User: How can a nanobody grip a site that combines an acidic loop with helices bearing both hydrophobic and charged side chains? The target is an HTH merR-type domain-containing protein from Actinomycetes.

Target: MDARFFDISDDTPVYVISVAAQLSGLHPQTLRQYDRLGLVSPGRTAGRGRLYSTRDIVLLREVQRLSQEHGINLAGIKRILELETENMRLHEEVTRLRGELAMLRALVRYELPPA

Starting nanobody: EVQLVESGGGLVQPGGSLRLSCAASGFRFILAAMSWVRQAPGKGLEWIGKIALLGDTGYNPSLKSLVTISRDNSKNTLYLQMNSLRAEDTATYYCAVDKPTGGGYNRYGIDGLDYWGQGTTVTVSS

The predicted pose of the binder on its target:
């Protein structure tokens, strides 16, 4: 196993809730609230504890910034993040469909006789 | 809309240095791990390296001494510094979002890269 890159994964759930609270500057109960609301949902281990990734920590900080600095309520923040996720997914789908269209156009061109 | 726009390419002499930029928009840059990839003429894609959300980097071992990846979250910009350039570094250079893959480790390939920019061309020639 090549371990040199293992510890830099932003998505590996490694932080227990007390550490994640400390790193994000939030109270553990706030982290539990955000999980219950589906706003920031950490991974779970085989032992069923909450484990937060680096990405979760950065997201927790960003949610706090939006709430405190812009006065957006938690429902609004959740909707913003959902819309941003959907926008990225739609962009991926448009890109995929454009690639399929280009491929199909190339195939049709090859199968038509020259004019 | 999601956009990545590379810039800073051009002609450079062997032994020279060059810094490439990747301007990002349409997504939360601070929540994205980012990679650089290159493609030499007539060759396949070669992963250069990655920068994590908090700035930790990992590099293709064959390029590690030649490149440095950095990010400026206030400008939504990713950078690639290249030094001691050689003719074999002639390529089109792309930035991409490094999406999560299962298992937490996928540093050698281009699997999981998304939202590729259009590329900027670097030519290393006398």
């Amino acid at each position: 196993m090549d371990a040199r890159f293992f510890d830099i994964s932003d998505d590996t759930p490694v932080y227990v809730i007390s550490v994640a609270a400390q790193l994000s500057g939030l109270h553990p109960q706030t982290l539990r609230q955000y999980d219950r609301l589906g706003l920031v949902s950490p991974g779970r281990t085989a032992g069923r504890g909450r484990l937060y990734s680096t990405r979760d920590i950065v997201l927790l900080r960003e949610v706090q910034r939006l709430s405190q600095e812009h006065g957006i309520n938690l429902a609004g923040i959740k909707r913003i993040l959902e819309l941003e996720t959907e926008n990225m997914r739609l962009h991926e789908e448009v890109t995929r469909l454009r690639g399929e269209l280009a491929m199909l156009r190339a195939l049709v061109r090859y199968e038509l006789p020259p004019a | 809309e999601v956009q990545l726009v590379e810039s800073g390419g051009g002609l450079v002499q062997p032994g020279g240095s060059l810094r490439l930029s990747c301007a990002a928009s349409g997504f939360r840059f601070i929540l994205a791990a980012m990679s650089w990839v290159r493609q030499a003429p007539g060759k396949g894609l070669e992963w250069i390296g990655k920068i994590a959300l908090l700035g930790d980097t990992g590099y293709n071992p064959s390029l590690k001494s030649l490149v440095t990846i950095s990010r400026d979250n206030s400008k939504n910009t990713l950078y690639l510094q290249m030094n001691s350039l050689r003719a074999e570094d002639t390529a089109t250079y792309y930035c991409a979002v490094d999406k999560p893959t299962g298992g937490g480790y996928n540093r050698y390939g281009i699997d999981g890269l998304d939202y590729w920019g259009q590329g900027t061309t670097v030519t290393v020639s006398s």

Expert: It must cover hydrophobic surface while finding partners for the polar groups it buries. The structures and binding outcomes here are all computed, not measured. Numbering runs sequentially along each chain, without an antibody scheme.

User: The starting nanobody is the current lead. Its CDR2 Leu53 rests against target Asp10, Arg55 and Val58, with a backbone hydrogen bond to Asp10. Does Leu53 to Tyr favour or disfavour binding?

Expert: It is predicted to disfavour binding strongly. No reliable bound arrangement emerges, possibly because the ring is too bulky here.

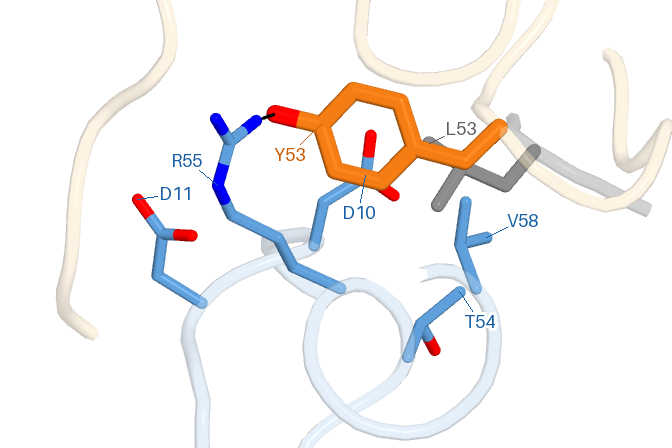
Leu53 to Tyr, with the old side chain gray, the new one orange, and target residues including Asp10, Arg55 and Val58 blue. Dashes in these pictures mark polar contacts in a single prediction; only those that persist from model to model count as bonds in the text.

User: CDR3 Arg107 has no stable target contact. What does Arg107 to Val do to affinity?

Expert: It leaves predicted affinity about the same, so the mutation is not kept. Valine grazes target Asp7, the nanobody shifts, and its Tyr115 loses contact with target Met88.

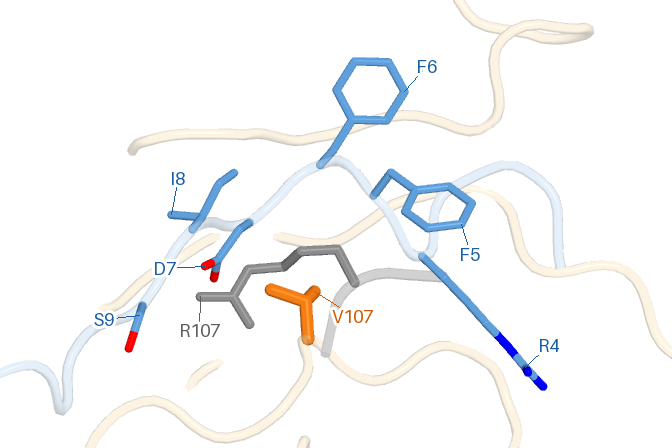
Arg107 to Val, with target Arg4 through Ser9.

User: Might the Arg107 to Leu variant bind more poorly?

Expert: Yes, much poorer binding is expected, and its placement is uncertain. The contacts do not explain why valine is tolerated and leucine is not.

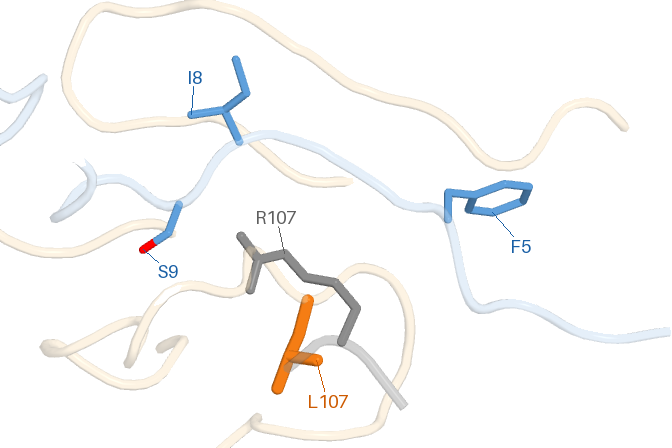
Arg107 to Leu, with target Phe5, Ile8 and Ser9.

User: CDR1 Ile30 lies against target Val58 and Glu62. Does Ile30 to Leu make a stronger or weaker binder?

Expert: A far weaker one is predicted, with no dependable complex. These side chains are isomers, so the position of the branch probably matters.

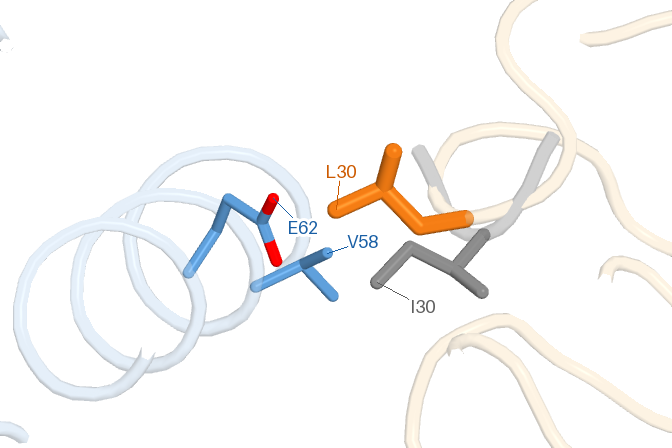
Ile30 to Leu, with target Val58 and Glu62.

User: CDR2 Ala52 only brushes target Ile8 and Asp10. What is the expected outcome of Ala52 to Ile?

Expert: Binding is likely impaired relative to the current lead. The modelled placement is unreliable; there may be little room for a branched side chain.

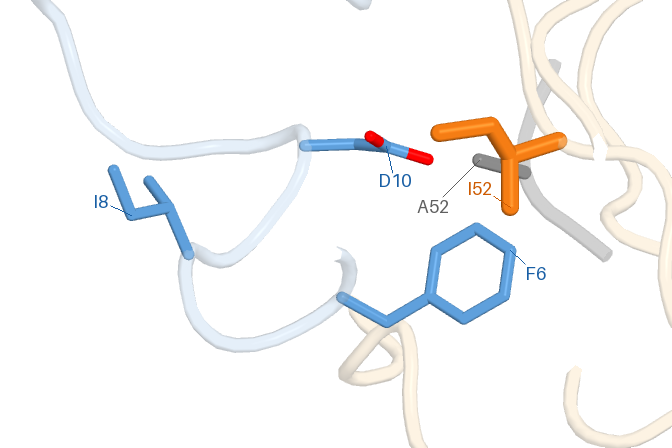
Ala52 to Ile, with target Phe6, Ile8 and Asp10.

User: Back at the leucine touching target Asp10, Arg55 and Val58, is Leu53 to Ile worse for binding?

Expert: No, predicted binding is comparable, and the current lead stays. Despite a shift in position, isoleucine keeps the same contacts, suggesting that either aliphatic shape fits.

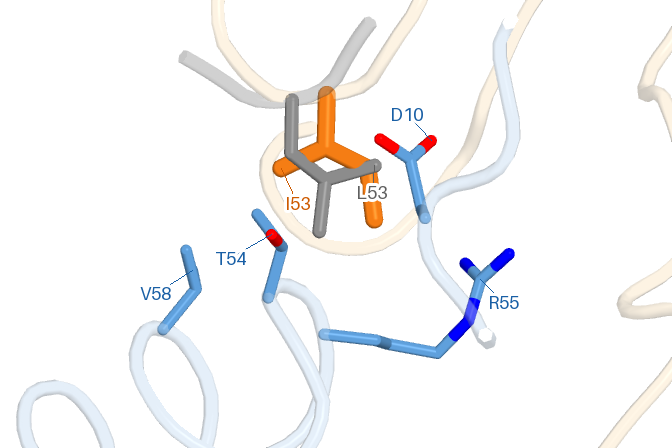
Leu53 to Ile, with target Asp10, Arg55 and Val58.

User: Does Leu53 to Gly favour or disfavour binding?

Expert: It strongly disfavours predicted binding, leaving no convincing complex. Glycine removes the side chain and loosens the backbone. Alongside tyrosine and isoleucine, this suggests a need for a medium-sized hydrophobic residue.

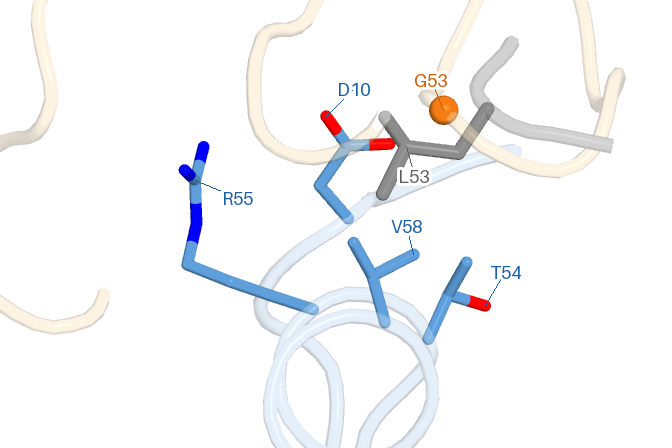
Leu53 to Gly, with target Asp10, Arg55 and Val58.

User: CDR1 Arg28 forms salt bridges with target Glu62 and Glu84, though it sits near the target's positive Arg65. What does Arg28 to Leu do to affinity?

Expert: It sharply reduces predicted affinity, and the bound geometry is unresolved. Losing the salt bridges probably outweighs any relief from repulsion.

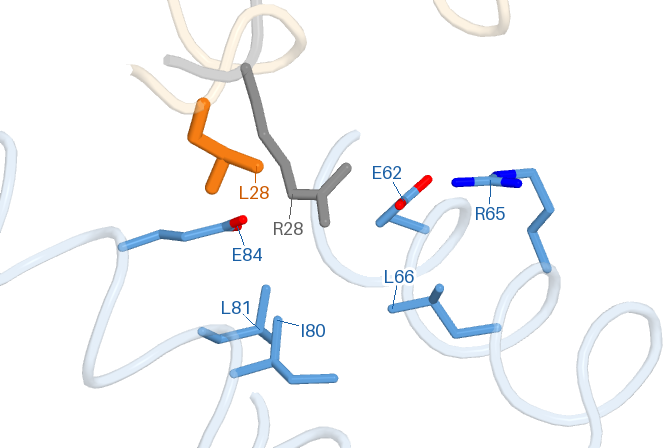
Arg28 to Leu, with target Glu62, Arg65 and Glu84.

User: CDR2 Thr57 has no consistent target contact, while CDR3 Tyr108 touches and hydrogen-bonds to target Arg4. Might a trial combining Thr57 to Lys and Tyr108 to Gly give poorer binding?

Expert: Yes, poorer binding is expected, without a trustworthy placement. Losing the tyrosine's contacts may contribute, but neither mutation is tested alone.

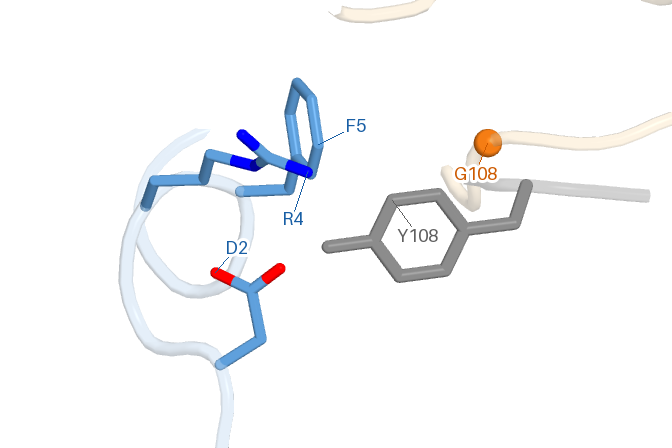
Tyr108 to Gly, laid onto the earlier design's pose, with target Asp2, Arg4 and Phe5.

User: CDR2 Gly58 grazes target Phe5. Is the Gly58 to Asn variant a stronger or weaker binder?

Expert: A stronger one is predicted, and it becomes the current lead. Asparagine only brushes target Asp7, but the nanobody repositions: its Gly104 gains a backbone-to-backbone hydrogen bond with target Ser9, and its Tyr105 meets target Asp7 and Ile8. The benefit seems indirect, through better seating of CDR3.

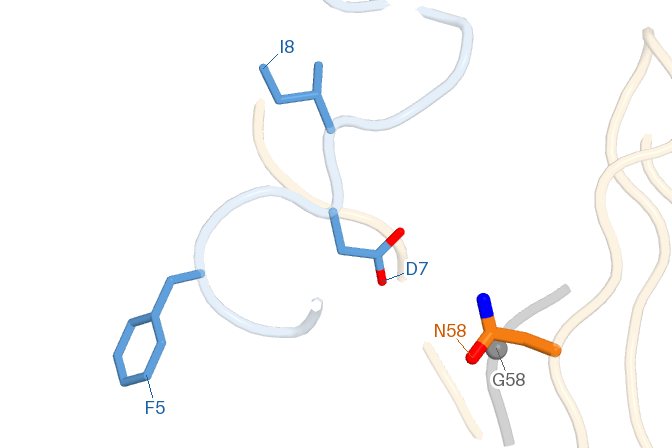
Gly58 to Asn, with target Phe5, Asp7 and Ile8.

User: CDR3 Asn106 now touches target Asp7 and Ser9, hydrogen-bonding to Asp7 through both backbone and side chain. What is expected of Asn106 to Tyr?

Expert: Binding is predicted to be impaired. Tyrosine keeps the backbone bond but trades the side-chain bond for one to target Asp10. Binder Thr101 loses hydrogen bonds to target Ser9 and Asp11, and binder Pro100 leaves target Arg55. These losses apparently outweigh gains that include a salt bridge from binder Lys50 to target Asp7.

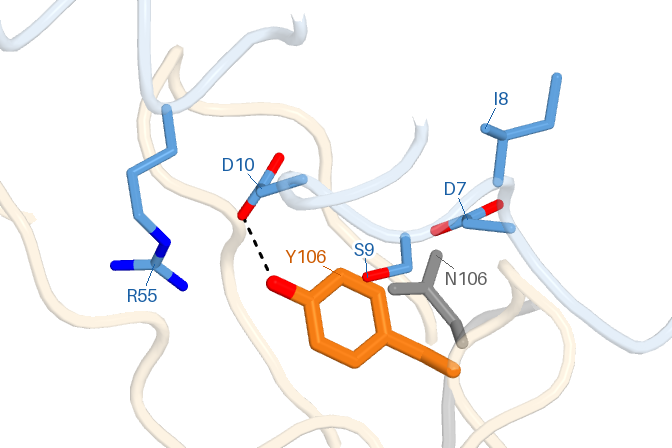
Asn106 to Tyr, with target Asp7, Ser9 and Asp10.

User: CDR1 Ala33 skims target Asp10, which binder Leu53 also contacts. Is Ala33 to Lys with Leu53 to Tyr worse than the current lead?

Expert: Yes, predicted binding is far worse, with no credible complex. The tyrosine alone is already unfavourable in the starting design, so lysine offers no evident rescue; its own effect is unknown.

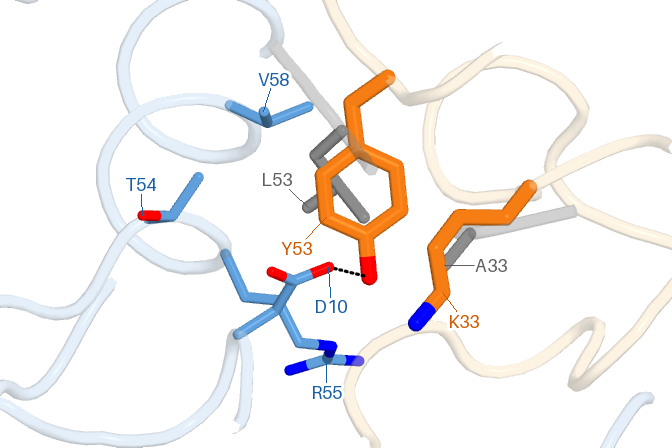
Leu53 to Tyr and Ala33 to Lys, with target Asp10, Arg55 and Val58.

User: CDR1 Ala32 makes no lasting target contact. Does Ala32 to Tyr favour or disfavour binding?

Expert: It favours predicted binding and joins Asn58 in the current lead. Tyrosine reaches target Met88, while the backbone of binder Gly102 gains a hydrogen bond to target Asp11. Aromatic rings pair well with methionine's polarizable side chain, which plausibly helps.

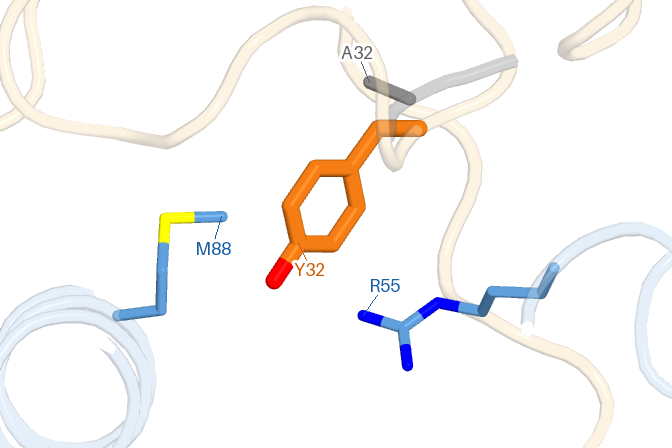
Ala32 to Tyr, with target Arg55 and Met88.

User: CDR3 Gly103 lightly touches target Ser9, Asp11 and Thr12, and binder Asn106 still bonds to target Asp7. What do Gly103 to Ala and Asn106 to Asp together do to affinity?

Expert: They reduce predicted affinity. Alanine makes no stable contact, aspartate loses the side-chain bond to target Asp7, and binder Thr101 and Gly102 lose hydrogen bonds to the loop, although binder Tyr108 gains contact with target Arg4. Repulsion between the aspartates is plausible, but the mutations' effects cannot be separated.

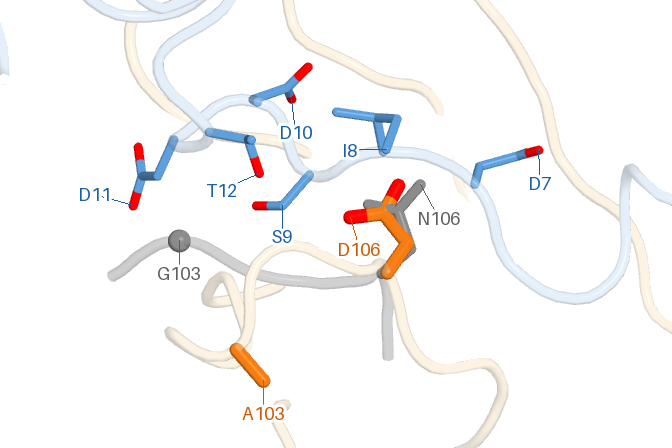
Asn106 to Asp and Gly103 to Ala, with target Asp7 through Thr12.

User: Might Asn106 to Phe, on its own, give poorer binding?

Expert: Yes, poorer binding is expected. The backbone bond to target Asp7 survives, but binder Gly102 and Gly104 each lose a hydrogen bond to the loop. Tyrosine, aspartate and phenylalanine all forfeit the side-chain bond to Asp7, suggesting that asparagine's amide donor matters.

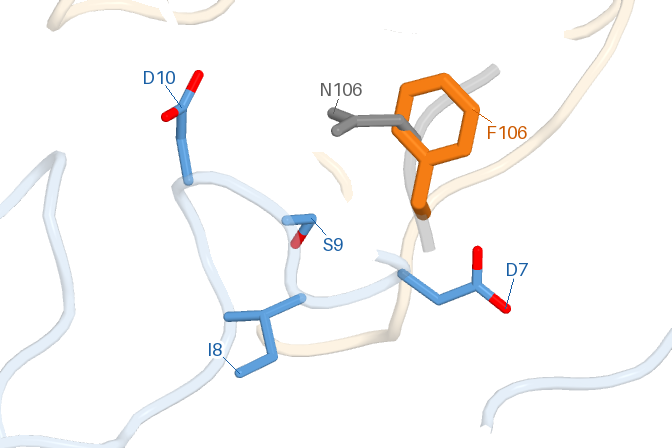
Asn106 to Phe, with target Asp7 through Asp10.

User: CDR3 Tyr105 now contacts target Arg4 and Ile8. Binder Tyr115 lies against target Met88 and His91, hydrogen-bonding to the Met88 backbone. Does Tyr105 to Phe with Tyr115 to Ser make a stronger or weaker binder?

Expert: A stronger one is predicted, and both mutations are kept. Phenylalanine rests against target Asp7 and Ile8, while serine only grazes target Met88, His91 and Glu92. Binder Val97 now reaches Met88, though binder Val2 loses a backbone hydrogen bond to His91. Repacking may explain the gain, but neither mutation can be credited alone.

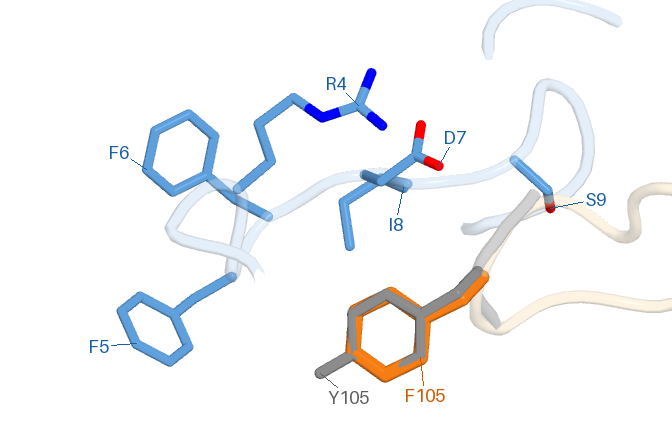
Tyr105 to Phe, with target Arg4 through Ser9.

User: Which design ranks best overall?

Expert: The one carrying Ala32 to Tyr, Gly58 to Asn, Tyr105 to Phe and Tyr115 to Ser. It is predicted to bind far better than the start, with a confidently modelled interface.

Its sequence: EVQLVESGGGLVQPGGSLRLSCAASGFRFILYAMSWVRQAPGKGLEWIGKIALLGDTNYNPSLKSLVTISRDNSKNTLYLQMNSLRAEDTATYYCAVDKPTGGGFNRYGIDGLDSWGQGTTVTVSS

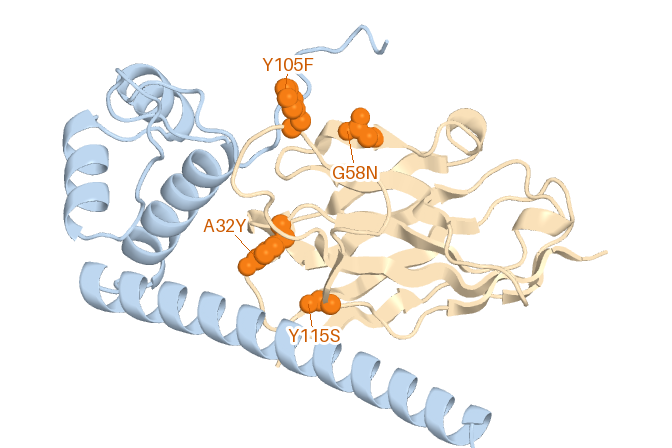
The whole final complex, with the target pale blue, the binder pale orange and side chains that differ from the start as orange spheres.

User: What does this target want from a binder?

Expert: On the helices, the predictions favour a positive binder Arg28 bridging target Glu62 and Glu84, aliphatic binder Ile30 and Leu31 around target Val58, and leucine or isoleucine at binder position 53. Target Met88 suits aromatic and aliphatic cover from binder Val2, Phe27, Tyr32 and Val97.

Along the acidic loop, they favour neutral hydrogen-bonding partners in binder Thr101, Gly104 and Asn106, with Asn58 nearby and a ring at position 105 against target Ile8. Binder Phe105 and Ser115 are supported only as a pair.

In the binder, they argue against leucine at 28, 30 or 107, isoleucine at 52, tyrosine or glycine at 53, and giving up the amide at 106.